Computed redesign of a minibinder against the urease accessory protein UreE

The target is the urease accessory protein UreE from a member of the Bacteroidota; the sequence used may be a single domain of it.

Target sequence: MIIVEEVLKHPFTGNRVRDVFEIEWYETAKTIIRRPTLSGTEIAVRKHNRIPLADGDILWMDDEKYIELVIKPCECIVFTPATLKEMGIICFEIGNKHIPIYIDDGNNISVAYESPLFMQLQRAGYAPRIEERKLLQTHMLRAHGHNNYNAND

The binder is a minibinder of 63 residues, two helices joined and flanked by loops.

Starting binder sequence: SRSSLTASEKQELIDAIVEKLKDTNLDAAGKRKKIRRYLNPFKKLLTEEEVEQMIDAVMARLQ

Modelled complex:
Amino acid sequence: MIIVEEVLKHPFTGNRVRDVFEIEWYETAKTIIRRPTLSGTEIAVRKHNRIPLADGDILWMDDEKYIELVIKPCECIVFTPATLKEMGIICFEIGNKHIPIYIDDGNNISVAYESPLFMQLQRAGYAPRIEERKLLQTHMLRAHGHNNYNAND
Amino acid sequence: SRSSLTASEKQELIDAIVEKLKDTNLDAAGKRKKIRRYLNPFKKLLTEEEVEQMIDAVMARLQ
């Protein structure tokens, strides 16, 4: 069993064989996760803080293999508000429902699929789509100062 | 034992750890402990001497 306490995104893998530790988008801030990789290697994540695990983080490396954290794509509602006013209104409305909102560098909004929300957005004229996406913490909409992890831990 | 990481690869790890720690409020002992935790996934590729050298290199850059 491999114990993981800290992680780094790492660009060098050489000729090593890739193994994958797969998690859901809503699991990235968990401090304790015990699960096998796709190849069957048992991983125990034991973080000392709530800094989210990130897609591409390296959990282990030896001469033969590396183990990479992969966030599973999920079914998402995706749409692009036409104006800044629409962006403000819809983020406020979705935020009031306590639904996490993800905004990429192209101002596309993604949220995890829920049928009532999809219907609401259709009726409001946002022309929402259903697409498979990775919901990444780096795109997550947050108010300033609402980071719930301590990097000093 | 001999390292399986090149000097360039070790420098990339040092650089990444510096970025993780440069804005933290940890004291020197806390930083050294956290650097060792960041290196633990790569421990099969590093000698203990190299780990200590890499810790020192990160600490020097965080000052």

UreE is known as a nickel-binding chaperone that helps deliver the metal to urease. The site considered here combines a loop running from Glu5 to Phe12, the nearby Asn15 and Arg16, a strand at Leu59 to Met61 followed by Asp62 and Asp63, and the segment Ala151 to Asp153. It offers greasy surface at Leu8, Phe12, Trp60 and Met61, and negative charge at Glu5, Glu6, Asp62 and Asp63. In the starting model, the binder's first helix lies against Leu8, His10 and Phe12, its second helix faces Glu5 to Leu8, and the loop after that helix covers the strand. All structures and binding effects described here are computed predictions; none has been measured. Each step below is compared with the best design so far, called the baseline, which at first is the starting design.

The first step combines D23L and K34N, and predicted binding is greatly reduced. In the baseline, Asp23 sits in the loop between the helices without a steady target contact, while Lys34, on the second helix, lies against the target's Glu6 and hydrogen-bonds through its side chain to the backbone of Ala151. The variant has no reliable predicted placement, so its contacts cannot be read. Asparagine is shorter than lysine and may not reach as far, but the two edits are not separated. The baseline stays.

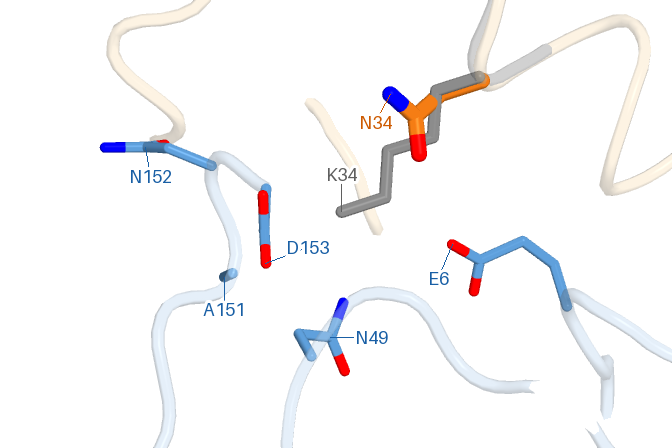
K34N laid onto the earlier design's pose, with the old side chain in gray, the new one in orange, and the target's Glu6, Asn49, Ala151, Asn152 and Asp153 in blue. In every panel, a dashed line is a polar contact in that particular model; the description keeps to bonds found in a majority of the models.

The next step makes the single edit E9A, for which a large loss of affinity is predicted. Glu9 is on the first helix and rests against the target's Phe12. Alanine removes both the length and the negative charge of that side chain, and either could matter; with no dependable pose for the variant, the contacts cannot decide between them. The baseline is unchanged.

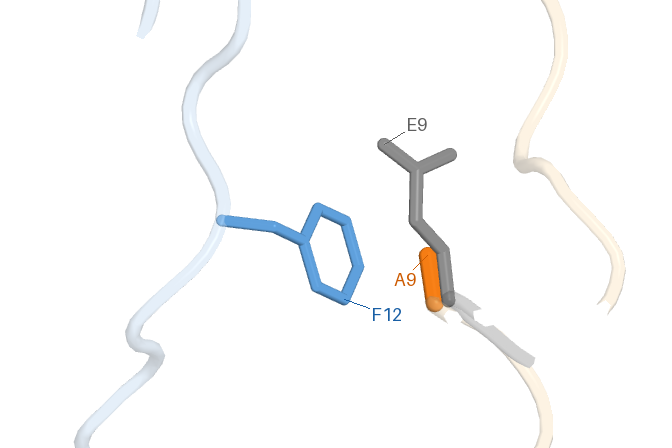
E9A laid onto the earlier design's pose, beside the target's Phe12.

I35A and R37Y are then tried together, and predicted affinity falls far below that of the baseline. Ile35 makes no steady contact with the target. Arg37, also on the second helix, lies across the target's Glu5, Glu6 and His48. Tyrosine cannot supply arginine's positive charge beside the two glutamates, which is a plausible cause, but the loss of Ile35's bulk is not excluded. The model gives no trustworthy position for this variant, and it is not carried forward.

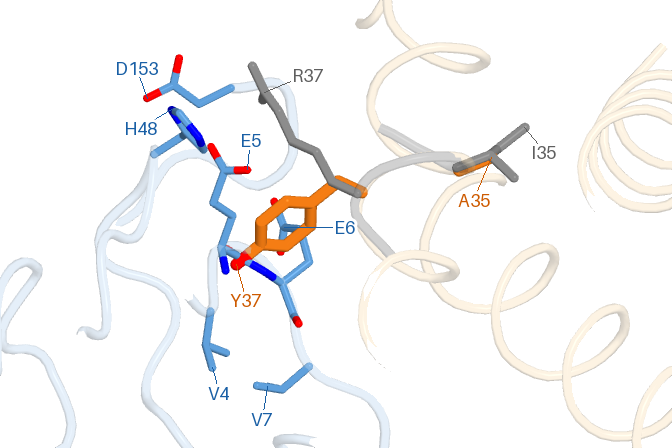
R37Y and I35A laid onto the earlier design's pose, with the target's Val4, Glu5, Glu6, Val7, His48 and Asp153.

The following step is F42Y, in the loop after the second helix, and it is predicted to improve binding plainly. Phe42 packs against the target's His10, Ile58 and Met61. Tyr42 keeps all three contacts and adds a hydrogen bond to His10. The likely reason is that tyrosine retains the aromatic ring while its hydroxyl gives the polar histidine a partner. The design with Tyr42 becomes the baseline.

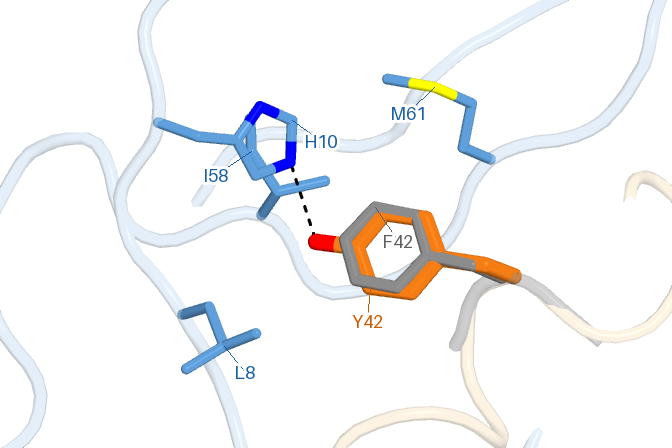
F42Y, with the target's Leu8, His10, Ile58 and Met61.

E9K returns to the first helix, and the predicted loss is again large. Glu9 still packs on the target's Phe12 in the baseline, and the lysine variant has no confident placement to compare. Lysine is a long side chain, so lack of length is a poor explanation here. What it shares with alanine at this position is the absence of negative charge, which may therefore be what the site misses. The baseline is kept.

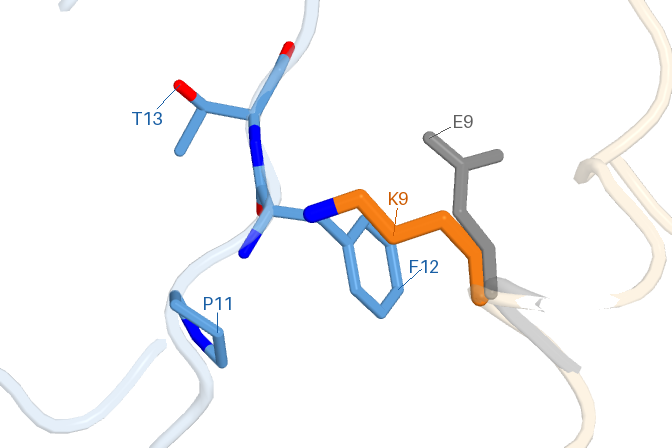
E9K laid onto the earlier design's pose, with the target's Pro11, Phe12 and Thr13.

R37T and Y42F are made together, and predicted binding is much reduced. Arg37 in the baseline packs on the target's Glu5, Glu6 and His48 and forms a salt bridge with Glu5; Thr37 keeps only the packing on the two glutamates. Phe42 loses the hydrogen bond to His10 and shifts its packing from His10 to the target's Phe12, while holding Ile58 and Met61. Elsewhere Lys34 gains a salt bridge with Glu6, and the binder's Glu12 loses its contact with Pro11. Y42F alone would simply restore the starting design, which trails the baseline by less, so losing arginine's charge and reach probably adds to the damage. Neither edit is retained.

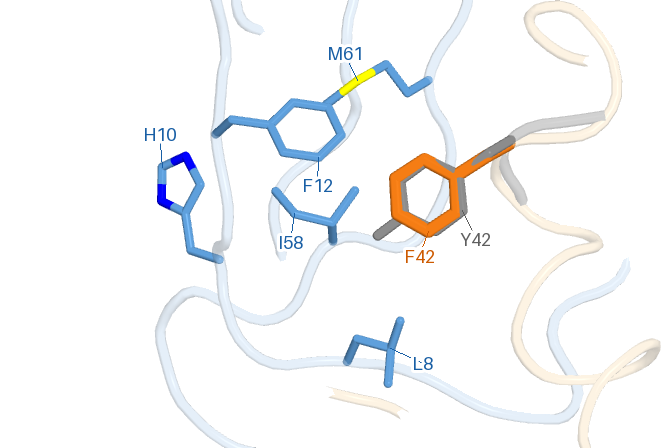
Y42F, with the target's Leu8, His10, Phe12, Ile58 and Met61.

The next pair is E12F, on the first helix, and N25Q, in the loop between the helices; predicted affinity is plainly higher. Glu12 packs on the target's Pro11 and Phe12, and Phe12 of the binder holds both while adding His10. Asn25 hardly meets the target's Asn152, whereas Gln25 packs on it and hydrogen-bonds to it through its own backbone. Lys34 also gains packing on Asp153 and a side-chain hydrogen bond to that residue's backbone. In exchange, contacts from Leu5 to Phe12, Ala16 to Leu8 and Tyr42 to Ile58 disappear. A large aromatic ring suits this greasy patch, but the gain cannot be assigned to either edit alone. Both are carried into the new baseline.

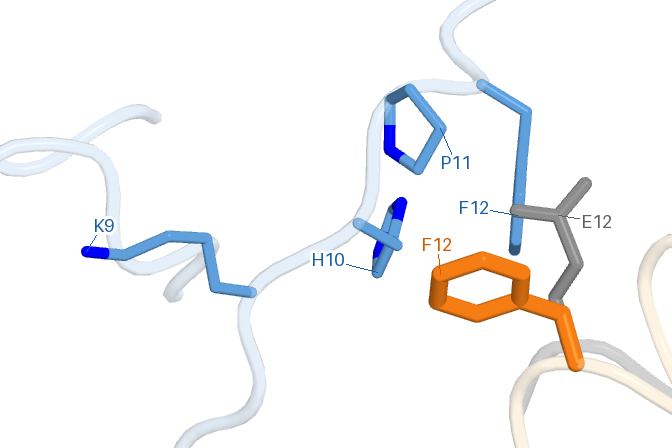
E12F, with the target's Lys9, His10, Pro11 and Phe12.

T24Q changes the residue just before Gln25, and predicted binding is essentially unchanged. The side chain of Thr24 hydrogen-bonds to the backbone of the target's Ala151; Gln24 finds no steady contact. Gln25's backbone bond to Asn152, Leu26's packing on Asn152 and Lys34's bond to the Asp153 backbone go as well. Why losing these costs so little is not explained by the contacts, though they may each contribute weakly. Thr24 stays in the baseline.

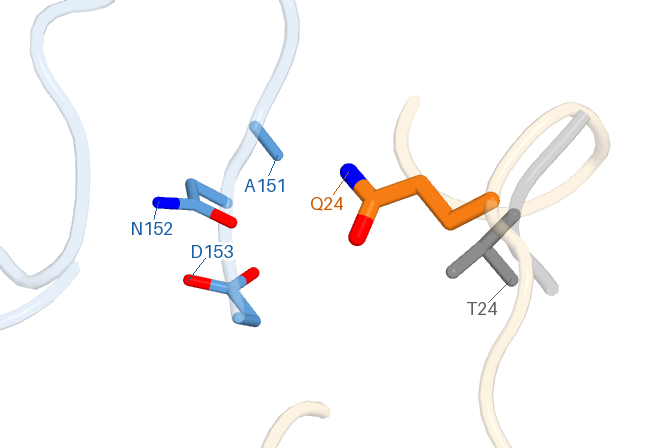
T24Q, with the target's Ala151, Asn152 and Asp153.

S3Y, near the start of the chain, leaves predicted affinity about where it was. Ser3 only grazes the target's Arg16 and Asp63, while Tyr3 packs on Asp63. Lys34 meanwhile loses its hydrogen bond to the Asp153 backbone. An aromatic ring beside one charged residue probably adds little. The baseline keeps Ser3.

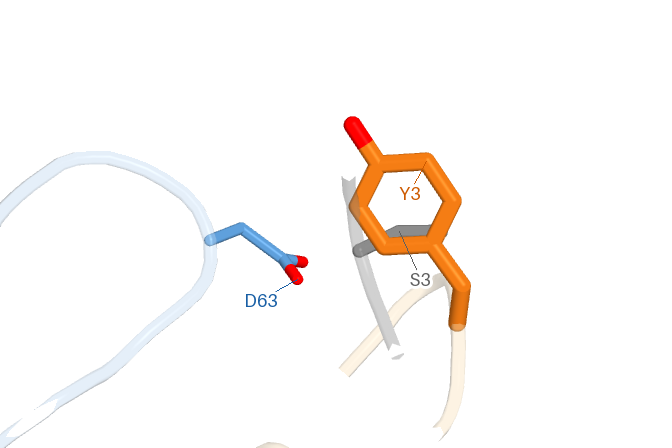
S3Y, with the target's Asp63.

R37Y is now made on its own, and a large predicted loss follows. Arg37 packs on the target's Glu5, Glu6 and His48, and the tyrosine variant has no dependable pose. Since Ile35 is intact, this loss belongs to the change at 37. Tyrosine has ample size but no positive charge, which points to charge opposite the glutamates as the likely need. Arg37 remains.

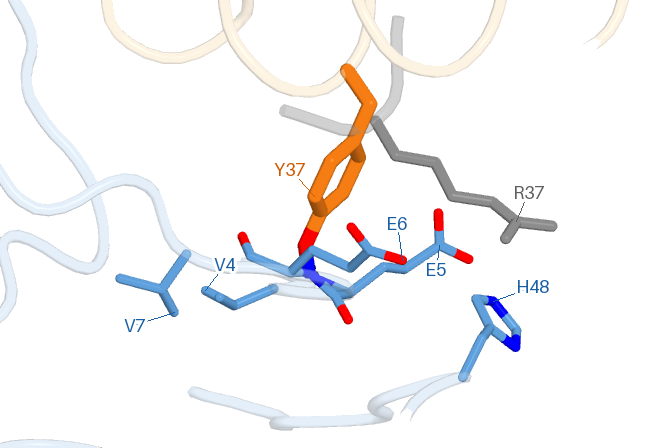
R37Y, with the target's Val4, Glu5, Glu6, Val7 and His48.

N40F, at the end of the second helix, produces no clear change in predicted binding. Asn40 lightly brushes the target's Ile3 and Trp60; Phe40 packs firmly on Trp60. At the same time, Lys34 loses both its packing and its hydrogen bond at Asp153. The new aromatic contact may be offset by those losses. The baseline does not change.

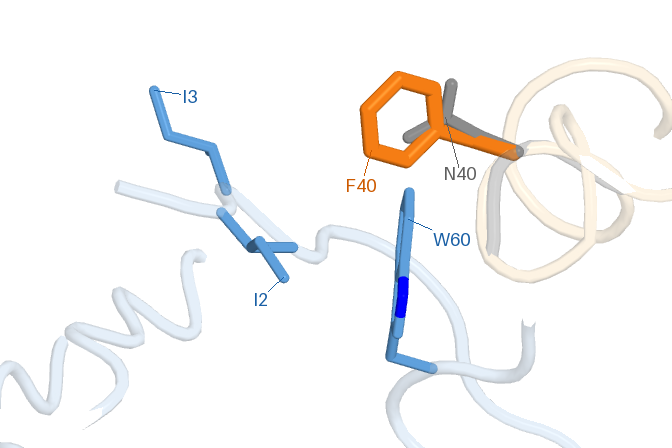
N40F, with the target's Ile2, Ile3 and Trp60.

With Q25Y, predicted affinity is again about level with the baseline. Gln25 packs on the target's Asn152 and bonds to it through its backbone, but Tyr25 makes only marginal contact there. Both of Lys34's contacts with Asp153 are lost too. The glutamine's contacts therefore seem to carry little weight, perhaps because this polar edge offers little to bury. Gln25 is kept.

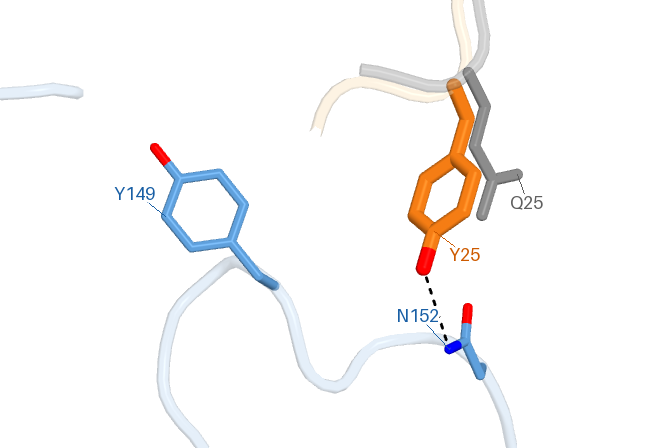
Q25Y, with the target's Tyr149 and Asn152.

L13Q and K43Y are introduced together, and predicted binding is greatly impaired. Leu13, on the first helix, packs on the target's His10 and Phe12; Lys43, in the loop after the second helix, packs on Trp60. No confident placement is available for the variant. Putting a polar glutamine against Phe12 is a plausible source of trouble, but the contribution of K43Y is unknown. Both edits are dropped.

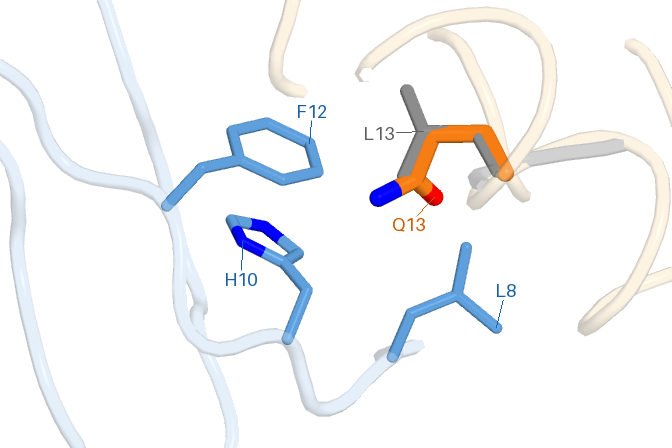
L13Q laid onto the earlier design's pose, with the target's Leu8, His10 and Phe12.

R2N and Q25Y form the next pair, and there is no meaningful change in predicted affinity. Arg2 and Asn2 alike make only slight contact with the target's Asp63. Tyr25 has no steady contact, and Leu26's packing on Asn152 and Lys34's two contacts with Asp153 vanish. Arg2 probably matters little because it is barely engaged to begin with. The baseline stands.

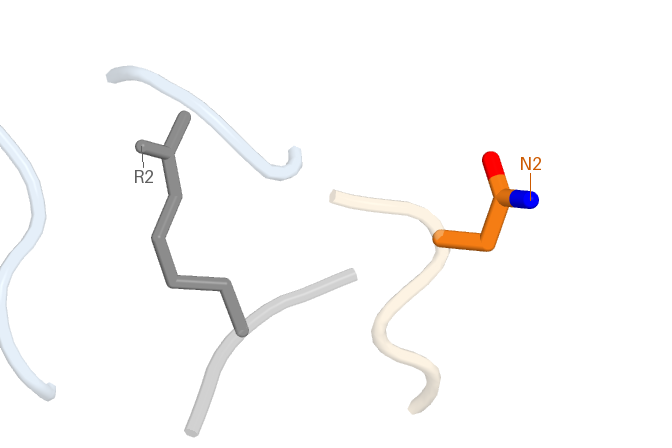
R2N, with the old binder laid onto the new pose; no target residue is close enough to be drawn.

K34H and K44Q are tried together, leaving predicted binding much the same. Lys34 gives up its packing on Glu6 and Asp153 and its bond to the Asp153 backbone, while His34 hydrogen-bonds to Glu6. Gln44 keeps the packing of Lys44 on Trp60 and Asp62. Gln25's backbone bond and Leu26's packing, both at Asn152, are lost. Histidine's polar link to Glu6 may compensate in part, although the pair cannot show each edit's effect. Neither is adopted.

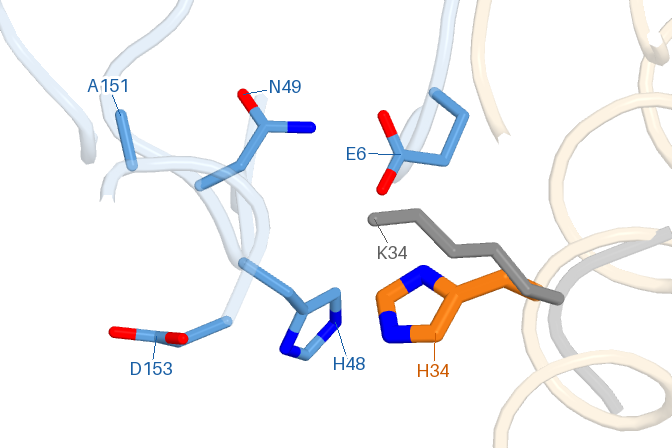
K34H, with the target's Glu6, His48, Asn49, Ala151 and Asp153.

K20L, on the first helix, is predicted to impair binding plainly. Lys20 packs on the target's Leu8, but Leu20 only skims Leu8 and Ala151. Thr24 gains packing on Ala151, and Lys34 loses its packing on Asp153. Leucine is greasy but shorter than lysine, so reduced reach toward Leu8 is a possible reason. Lys20 stays.

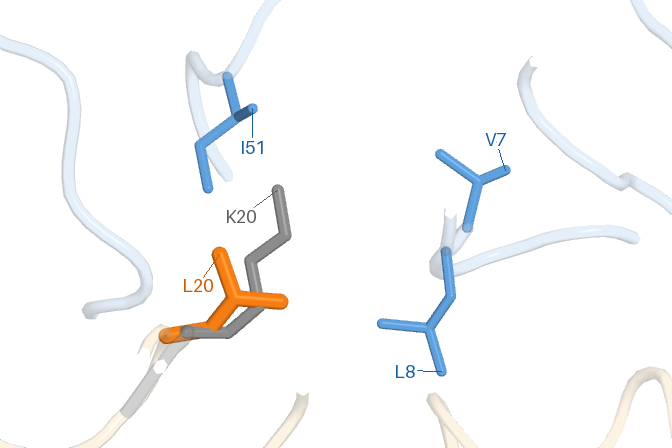
K20L, with the target's Val7, Leu8 and Ile51.

E9K is tested again, now beside the binder's Phe12, and predicted affinity once more falls steeply. Glu9 packs on the target's Phe12 as before, and the lysine variant still lacks a reliable pose. The altered neighbor does not make lysine acceptable, which fits the idea that a negative charge is wanted here. The baseline retains Glu9.

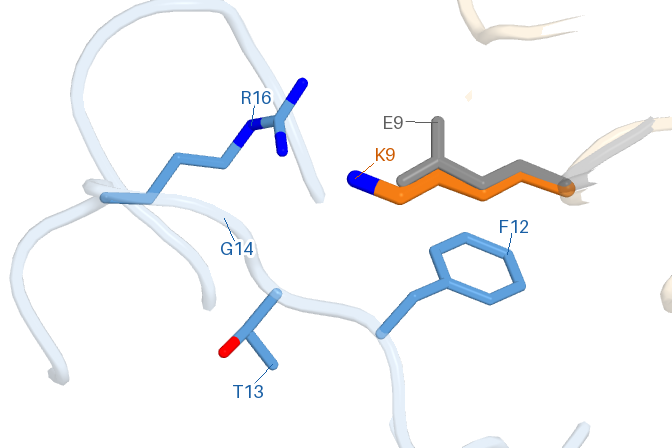
E9K laid onto the earlier design's pose, with the target's Phe12, Thr13, Gly14 and Arg16.

The best design overall is thus the baseline set by E12F and N25Q on top of F42Y. Its predicted affinity is far higher than that of the starting design, and its modelled interface is confident.

Final binder sequence: SRSSLTASEKQFLIDAIVEKLKDTQLDAAGKRKKIRRYLNPYKKLLTEEEVEQMIDAVMARLQ

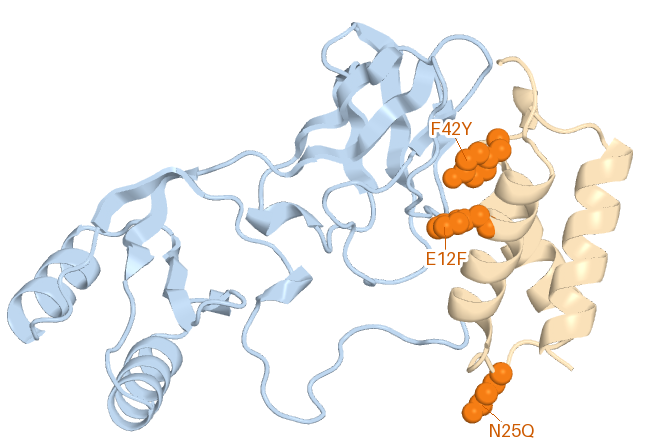
The whole final complex, with the target in pale blue, the binder in pale orange, and the side chains that differ from the start as orange spheres.

Taken together, the predictions favor a binder that covers the target's Leu8 to Phe12 loop with its first helix and meets Glu5 and Glu6 with its second. Position 9 favors glutamate: alanine and lysine both bring large predicted losses. Position 37 favors arginine, whose positive charge suits the two glutamates; tyrosine alone fails there, and threonine fares badly in a pair. Position 42 favors tyrosine, which joins aromatic packing to a hydrogen bond with His10. At position 20, lysine is preferred to leucine, a reminder that a greasier residue is not automatically better against a greasy one.

Other lessons are less certain. Phenylalanine at position 12 fits the patch of His10, Pro11 and Phe12, but its benefit is seen only together with N25Q. Leucine at position 13 looks worth keeping, though its replacement was tested only alongside K43Y. Position 34 seems to accept histidine when paired with K44Q, so lysine may not be essential there, and the failure of K34N with D23L remains unassigned. Positions 2, 3, 24, 25 and 40 tolerate the changes tried, so contacts gained or lost there are weak guides. What the predictions advise against most clearly is removing the negative charge at 9 or the arginine at 37.